# An antibody Fv against 2-aminomuconate deaminase

The target is 2-aminomuconate deaminase from leotiomyceta: MSLNGTAYVAQPDAPEPLFHYPQARLAPETPHRVLYVSGIACNRPDGTWPGVSENKNGILSLDIREQTAAALDNIDTIIKSATGGKASVKNLIEATVYIVDMGRDYVGMNEAWNEVFPTRAVAPARATIGVKQLPDPRMIVEIKGSAVVQL

The starting Fv, with heavy (HC) and light (LC) chains each numbered sequentially: VH: QVQLVQSGAEVKKPGASVKVSCKASGYTSMYQIISWVRQAPGQGIEWMGWILQVFDYANYAQKVQGRVTMTTDRSTSTAYMDLRSLRSDDTAVYYCARGDYGDGDSPTSSYYMAVWGQGTTVTVSS VL: DVVMTQSPLSLPVTLGQPASISCRSSQSLKSIYGTQYLNWFQQRPGQSPRRLIYKASNRSSGVPDRFSGSGSGTDFTLKISRVEAEDVGFYYCMQDRYDPFTFGGGTKVEIK

In silico complex, binder last:
Amino acid sequence: MSLNGTAYVAQPDAPEPLFHYPQARLAPETPHRVLYVSGIACNRPDGTWPGVSENKNGILSLDIREQTAAALDNIDTIIKSATGGKASVKNLIEATVYIVDMGRDYVGMNEAWNEVFPTRAVAPARATIGVKQLPDPRMIVEIKGSAVVQL
Amino acid sequence: QVQLVQSGAEVKKPGASVKVSCKASGYTSMYQIISWVRQAPGQGIEWMGWILQVFDYANYAQKVQGRVTMTTDRSTSTAYMDLRSLRSDDTAVYYCARGDYGDGDSPTSSYYMAVWGQGTTVTVSS
Amino acid sequence: DVVMTQSPLSLPVTLGQPASISCRSSQSLKSIYGTQYLNWFQQRPGQSPRRLIYKASNRSSGVPDRFSGSGSGTDFTLKISRVEAEDVGFYYCMQDRYDPFTFGGGTKVEIK
């Protein structure tokens, strides 16, 4: 049983897909609270922007793999801080991923996501949505979700 | 077991175009990524890009951007790489490759270049 | 672009002896979550490349256990514990953490 409840997978005998999420998750039967996490991007409290760099010509390079990993790492830090270390990113039960360019970045986002959630059975229930823009032009991905925290 | 079978060798003149095909046999998915690389005679391997069929999206290496088009045909399980305005330094063996998603490896390890085609020799000469 | 530097460029080996190939990247290939985006390929004479190792240390299906990968960050090693005649050919490292994906220049393994 994973920390984020029980996964429902419609075709459990199918090979693990390129993208890791179940069709649904049931919350744990044990006493728990729900922690609602705001939309989180790659930028860190110390002012650094993982996945954002500038080449020699002044052109920005925006890396979906690094930005997704950093967003999930930021969520992990937020959950740990808010729960005194009792929960982590592994407690996410549902999430929505907002991507500026679905065609370009769907694969790279899932690569980084799958590092954190190595099977569909442990991943949060998920939607992925293409958006016109995020609240900073350096952001190409933002993740919002909810975690379950055992009492 | 998936195999990638490429089209046969091509001899072209400078300024022409070449279109190399890469047909998957066996199990396939529209979420697979097909990569294209080339290897000039006696030289190393150069990445040209990849294509993701589900979104009809190709990610091209900057060195070949503007001259290359990658496409897929879902009905035939075939990927294509079309290289235009050929020059003599485009002479190489061209390979397609894909991840081995669903072939028994860990899902997190199987995105790119696990399974390779046999190669297609393209010779550009006057 | 991430520069991948292999050494040695040529590696004459004795059958039955160990062999070691080094690969160095100009940037760390380690993700925040510890995954090492480094692959090793073998290209036997006249053949297409074949993946031996993925994620720095995992052997691909069907690859003999005499092949092993190790390393972290920017420094990686492919080892052959006991070289066999069929191991002759070129070996390439490749990184797939950053676009564009880049290969090392290759190491030619040949029997003395």

Nothing here was measured: all structures and effects on binding are computed predictions.

## CDR-L1 and the target helices

The first candidate combines HC G104->P with LC I32->Y. The CDR-H3 glycine has no stable contact, while the CDR-L1 isoleucine rests on target A69 and A70. Its predicted affinity is higher than that of the starting design. The proline meets target P15, and the tyrosine lies against target A69 and D73, hydrogen bonding to the latter. A stiffer loop and an added polar contact could both help. This becomes the template, the design that receives further edits.

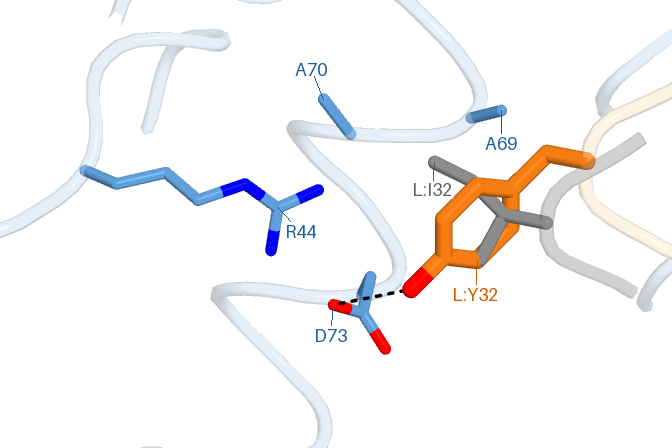
LC I32->Y near target R44, A69, A70 and D73, with the old side chain gray, the new one orange and target residues blue. Here and below, any dashes link polar atoms that lie close in one sampled model; the text follows the consensus of the predictions, so the two can differ.

Next come HC Y31->E, replacing a CDR-H1 ring that touches target F19 and Y106, and LC Y32->I, removing the tyrosine at target D73. Modelled affinity worsens, and the template stays. The glutamate keeps target F19 and hydrogen bonds to the target L18 backbone, but the isoleucine reaches only target A69. Losing the bond to target D73 is a plausible cost.

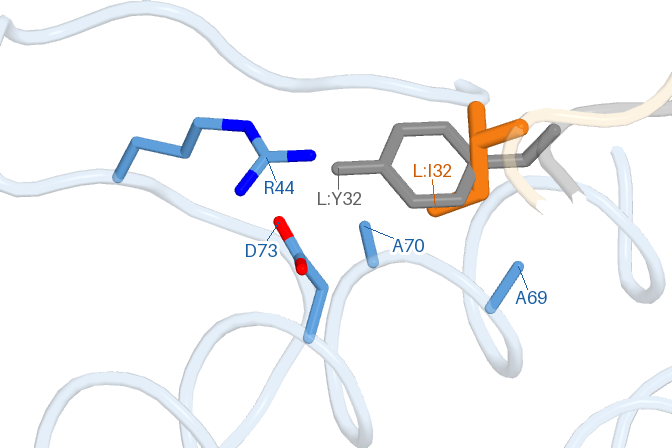
LC Y32->I beside target A69, A70 and D73.

HC Y111->N replaces a CDR-H3 tyrosine that contacts target L18 and E111 and hydrogen bonds to target N114. With it, LC Y32->K changes the partner of target D73. Incorporating both is predicted to reduce affinity sharply, so neither is kept. The asparagine bonds to target E111 but loses the other contacts. The lysine forms a salt bridge with target D73, yet sits near positive target R44. Lost ring packing and charge repulsion may both contribute.

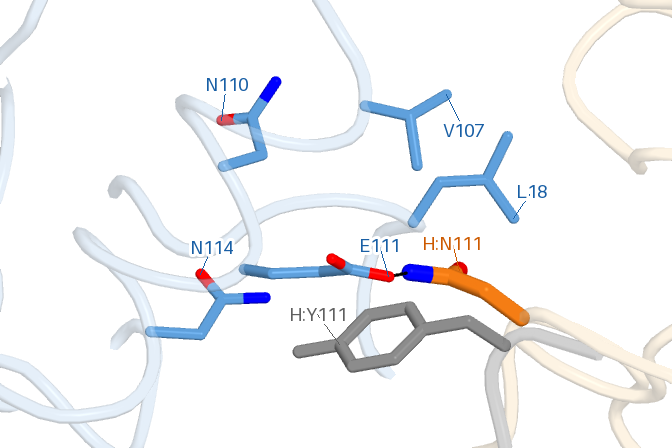
HC Y111->N among target L18, E111 and N114.

LC Y33->F removes a hydroxyl bonded to the target A69 backbone, from a ring touching target A69, E115 and V116. LC R97->Y, in CDR-L3, replaces an arginine paired with target E66. Following these edits, the modelled complex shows impaired binding, and both are dropped. The phenylalanine retains target A69 and V116, while the new tyrosine leans on target R65 and hydrogen bonds to target E66. Packing apparently cannot make up for the lost hydroxyl bond, the salt bridge, or both.

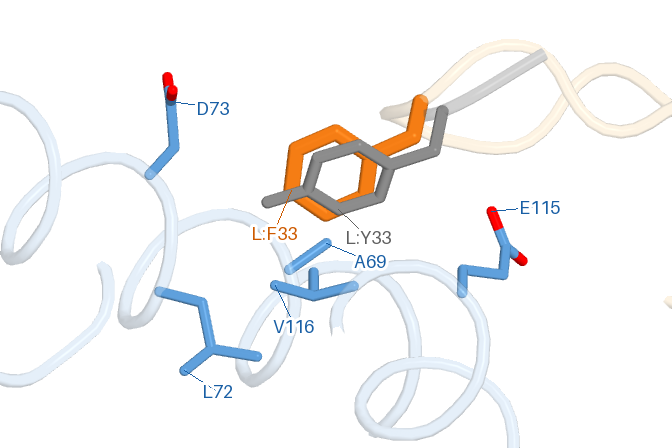
LC Y33->F near target A69, E115 and V116.

HC F55->L changes a CDR-H2 ring lying on target M102, G103 and Y106, while LC Y37->F removes a hydrogen bond to target E115. Predicted affinity seems about the same, and the template is retained. The leucine still covers target M102 and Y106, and the phenylalanine only grazes target E111 and E115. Neither the HC ring nor the LC hydroxyl looks essential, though a new salt bridge between LC R97 and target D63 could mask a loss.

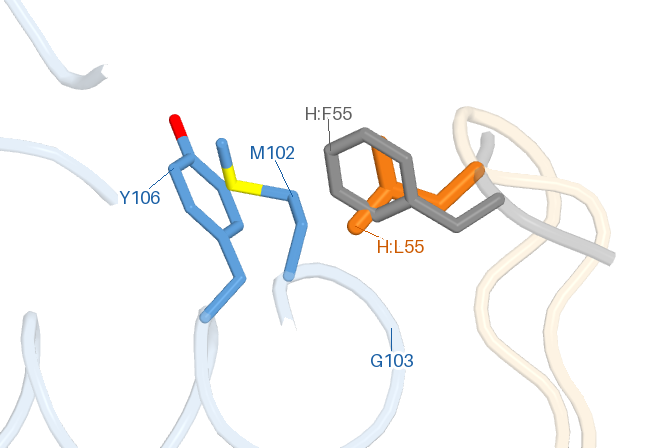
HC F55->L against target M102, G103 and Y106.

LC Y32->D again replaces the tyrosine at target D73, alongside LC Y98->L, whose original ring only brushes target D63 and E66. Computed affinity falls, and the pair is discarded. The aspartate loses target A69 and D73, and the leucine makes little contact. A short acid is probably a poor partner for another acid, and isoleucine, lysine and aspartate at LC 32 have now all accompanied predicted losses.

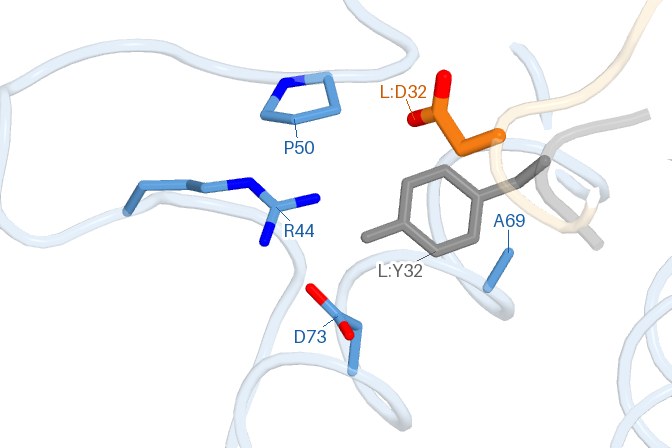
LC Y32->D with target R44, P50, A69 and D73.

## CDR-H3 and the surface around target R65

HC D103->P changes a CDR-H3 residue that scarcely reaches target P15, and LC S31->L replaces a serine hydrogen bonded to target E115. Incorporating them is expected to boost affinity, and this becomes the template. The leucine nestles against target R65 and A112, bridging two helices. The proline hardly touches target E16, but may steady its loop and takes an acid away from that glutamate's neighbourhood. Either edit could drive the gain.

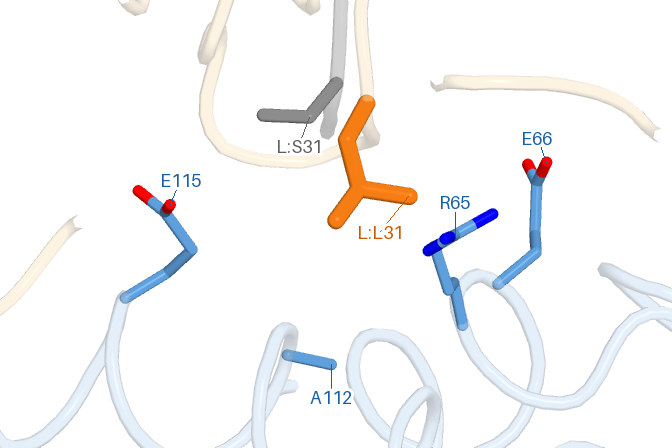
LC S31->L among target R65, E66, A112 and E115.

HC Y57->L replaces a CDR-H2 ring resting on target G103 and R104, while LC L31->S withdraws the leucine from target R65 and A112. Following this pair, predicted binding is severely impaired, so the template stands. The serine regains its bond to target E115, and HC L57 touches target M102 and G103 but not R104. Giving up packing at two separate sites may explain the size of the drop.

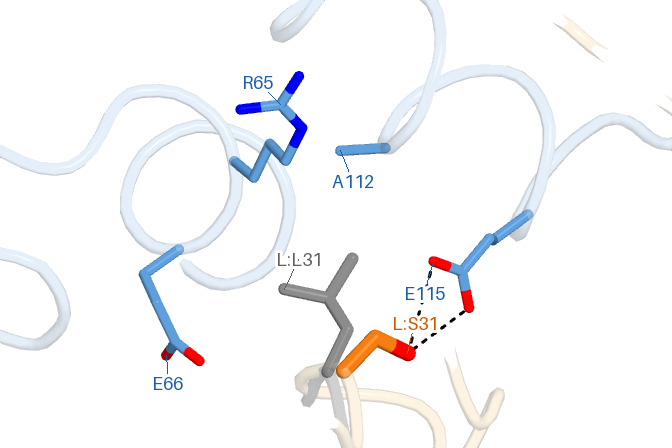
LC L31->S near target R65, A112 and E115.

HC S106->H alters a serine that skims target E16, P118 and T119. LC D96->E lengthens a residue whose backbone hydrogen bonds to target R65. This candidate's modelled affinity is lower than the template's, and it is set aside. The histidine remains peripheral and the backbone bond survives. HC L52 loses touch with target Y106, but the contacts offer no clear explanation.

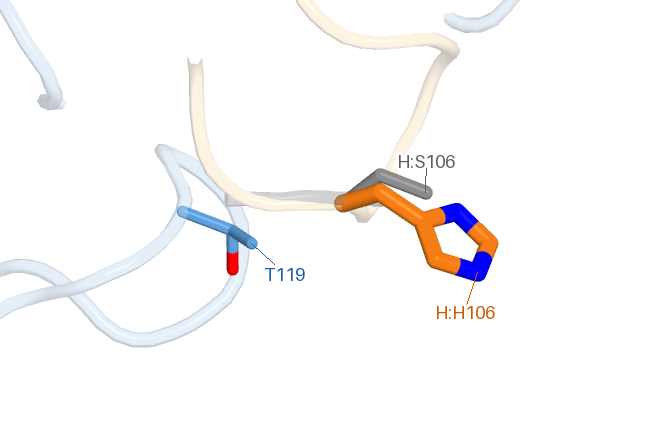
HC S106->H beside target T119.

HC T108->L replaces a threonine that touches target P17, L18 and H20, hydrogen bonding to the P17 backbone and to H20. HC Y112->R replaces a tyrosine that lies on target V107 and E111 and bonds to target R65 and E111. Predicted affinity worsens, and neither edit is adopted. The leucine finds no lasting contact, and the arginine pairs with target E111 but approaches target R65. A neutral hydroxyl probably suits these opposite charges better, though the threonine's lost bonds may matter as much.

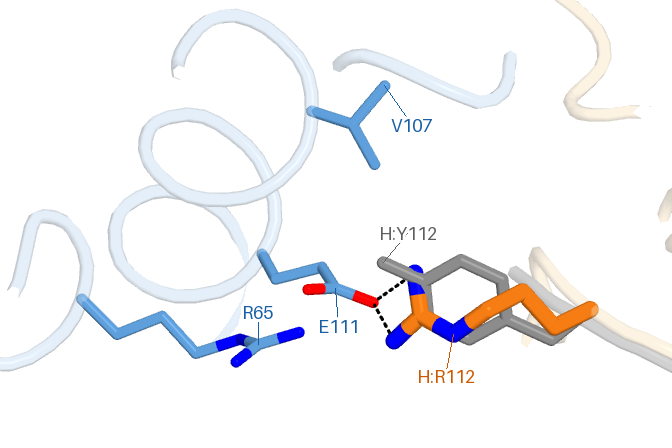
HC Y112->R near target R65, V107 and E111.

## The heavy chain at the target's N-terminal loop and V107 helix

HC Y31->E again replaces the ring on target F19 and Y106, now with HC Q32->D, whose glutamine lightly brushes target L18. Incorporating these edits is predicted to raise affinity, and both enter the template. The glutamate lies along target P17, L18 and F19 and hydrogen bonds to the L18 backbone, whose exposed amide would suit a carboxylate. The aspartate has no persistent contact. This suggests that LC Y32->I caused the earlier loss, although the template has changed and HC D32 could act indirectly.

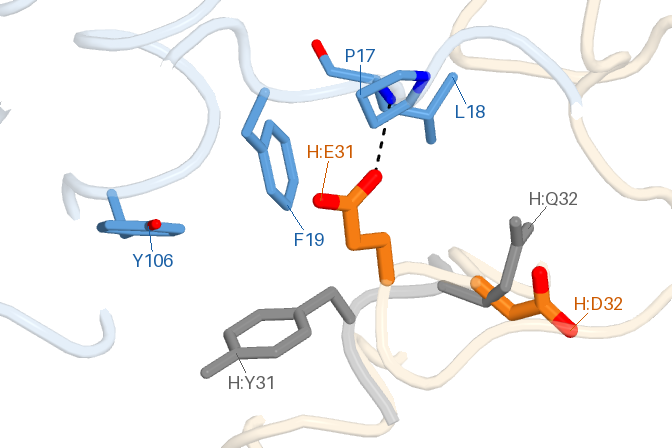
HC Y31->E and HC Q32->D near target P17, L18, F19 and Y106.

HC F55->P replaces the ring on target M102 and Y106, and HC S106->Y enlarges the serine that grazes target E16 and T119. Following these edits, modelled binding is greatly weakened, and both are dropped. The proline keeps both contacts and the tyrosine adds little, but HC E31 and HC S109 lose hydrogen bonds to the target loop's backbone. Since leucine was tolerated at HC 55, proline may distort CDR-H2; bulk at HC 106 may also unsettle CDR-H3.

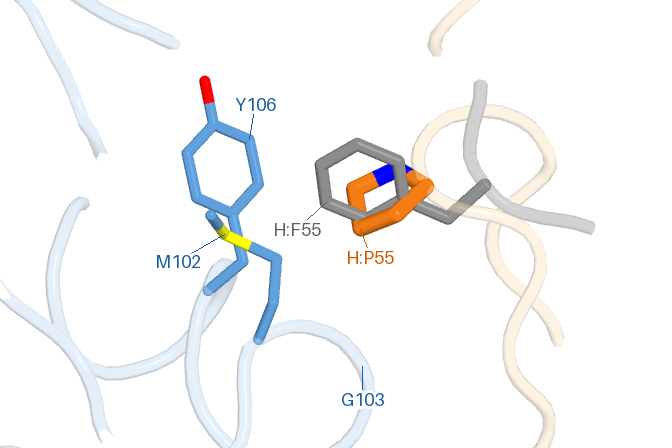
HC F55->P against target M102, G103 and Y106.

HC I33->L reshapes a CDR-H1 contact with target V107, while HC Y111->K replaces the tyrosine spanning target L18, E111 and N114. Predicted affinity appears lower than the template's, which is kept. The leucine still meets target V107. The lysine gains a salt bridge to target E111, a bond to the target L18 backbone and broad packing, but misses target N114. HC Y112 also loses target E111, so the lysine may be displacing its neighbour's interaction.

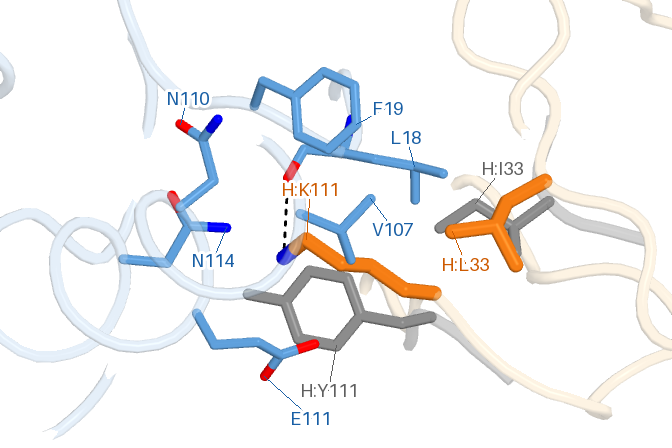
HC Y111->K and HC I33->L near target L18, V107, E111 and N114.

HC Y111->R replaces that same tyrosine, paired with LC G34->K at a glycine just within reach of target E115. Computed affinity declines, and the template is unchanged. The arginine also pairs with target E111 and bonds to the target L18 backbone, while the lysine finds no stable partner. Asparagine, lysine and arginine at HC 111 all forfeit the ring and the bond to target N114, a likely shared cost, though none was tried alone.

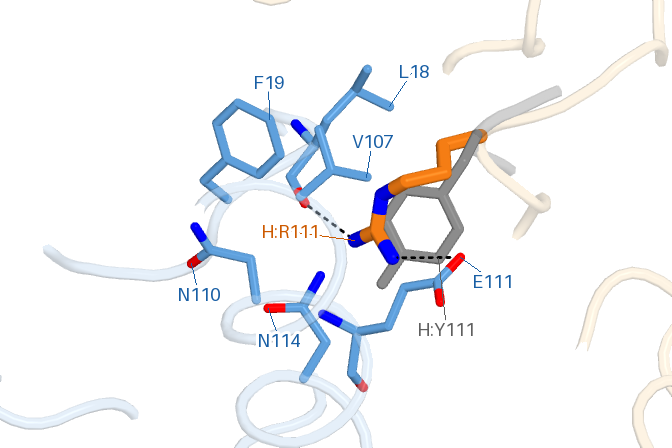
HC Y111->R among target L18, E111 and N114.

HC Y27->S shortens a CDR-H1 residue touching target P15, and HC Y101->L replaces a CDR-H3 ring on target L18. Incorporating both is expected to reduce affinity, so neither is carried forward. The serine loses contact, the leucine touches target P15 and L18, and HC E31 no longer packs against target P17 or L18. The two rings may help seat this target loop.

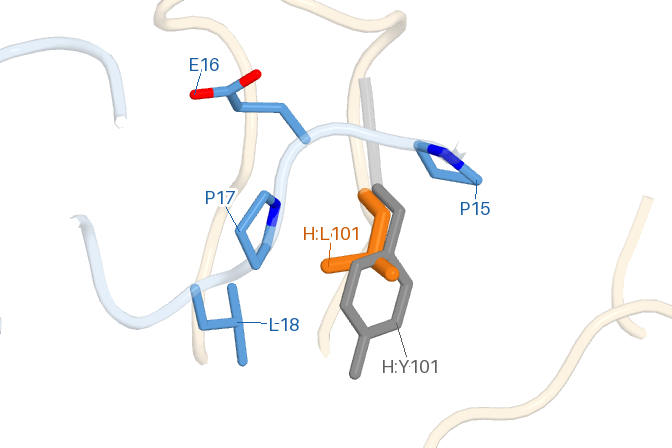
HC Y101->L beside target P15, E16, P17 and L18.

## The whole interface

The best design carries HC Y31->E, Q32->D, D103->P and G104->P, with LC S31->L and I32->Y, and is predicted to bind far better than the start: VH: QVQLVQSGAEVKKPGASVKVSCKASGYTSMEDIISWVRQAPGQGIEWMGWILQVFDYANYAQKVQGRVTMTTDRSTSTAYMDLRSLRSDDTAVYYCARGDYGPPDSPTSSYYMAVWGQGTTVTVSS VL: DVVMTQSPLSLPVTLGQPASISCRSSQSLKLYYGTQYLNWFQQRPGQSPRRLIYKASNRSSGVPDRFSGSGSGTDFTLKISRVEAEDVGFYYCMQDRYDPFTFGGGTKVEIK

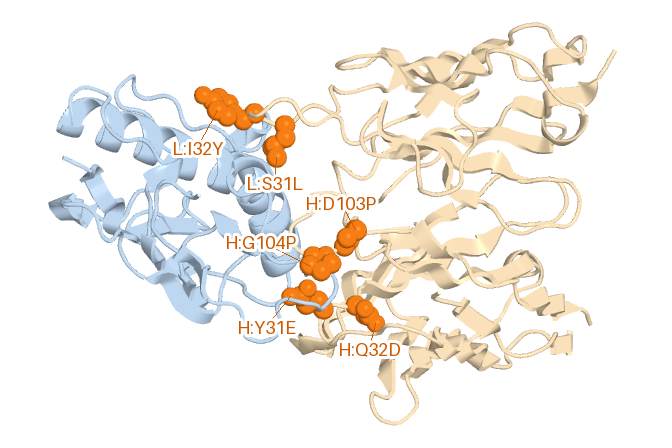
The final complex, with the target pale blue, the binder pale orange and side chains that differ from the start as orange spheres.

Because all edits came in pairs, preferences at single positions remain inferences. On the target helices, the predictions favor tyrosines that both pack and hydrogen bond: LC Y32 at target D73, HC Y111 at target E111 and N114, and HC Y112 at target E111. They also favor leucine at LC 31 between target R65 and A112, and keeping LC Y33 on target A69 and V116 and LC R97 paired with target E66.

Along the target's N-terminal loop, the favored arrangement has glutamate at HC 31 bonding to the backbone, tyrosines at HC 27 and 101, threonine at HC 108 and prolines at HC 103 and 104. Target M102 and Y106 accept phenylalanine or leucine at HC 55, beside HC Y57 on target R104.

The predictions discourage proline at HC 55, bulk at HC 106, an acid facing target D73, and trading interface tyrosines for lysine or arginine. The target's acids invite salt bridges, but target R44 and R65 lie close by, and every candidate making that trade has lower predicted affinity.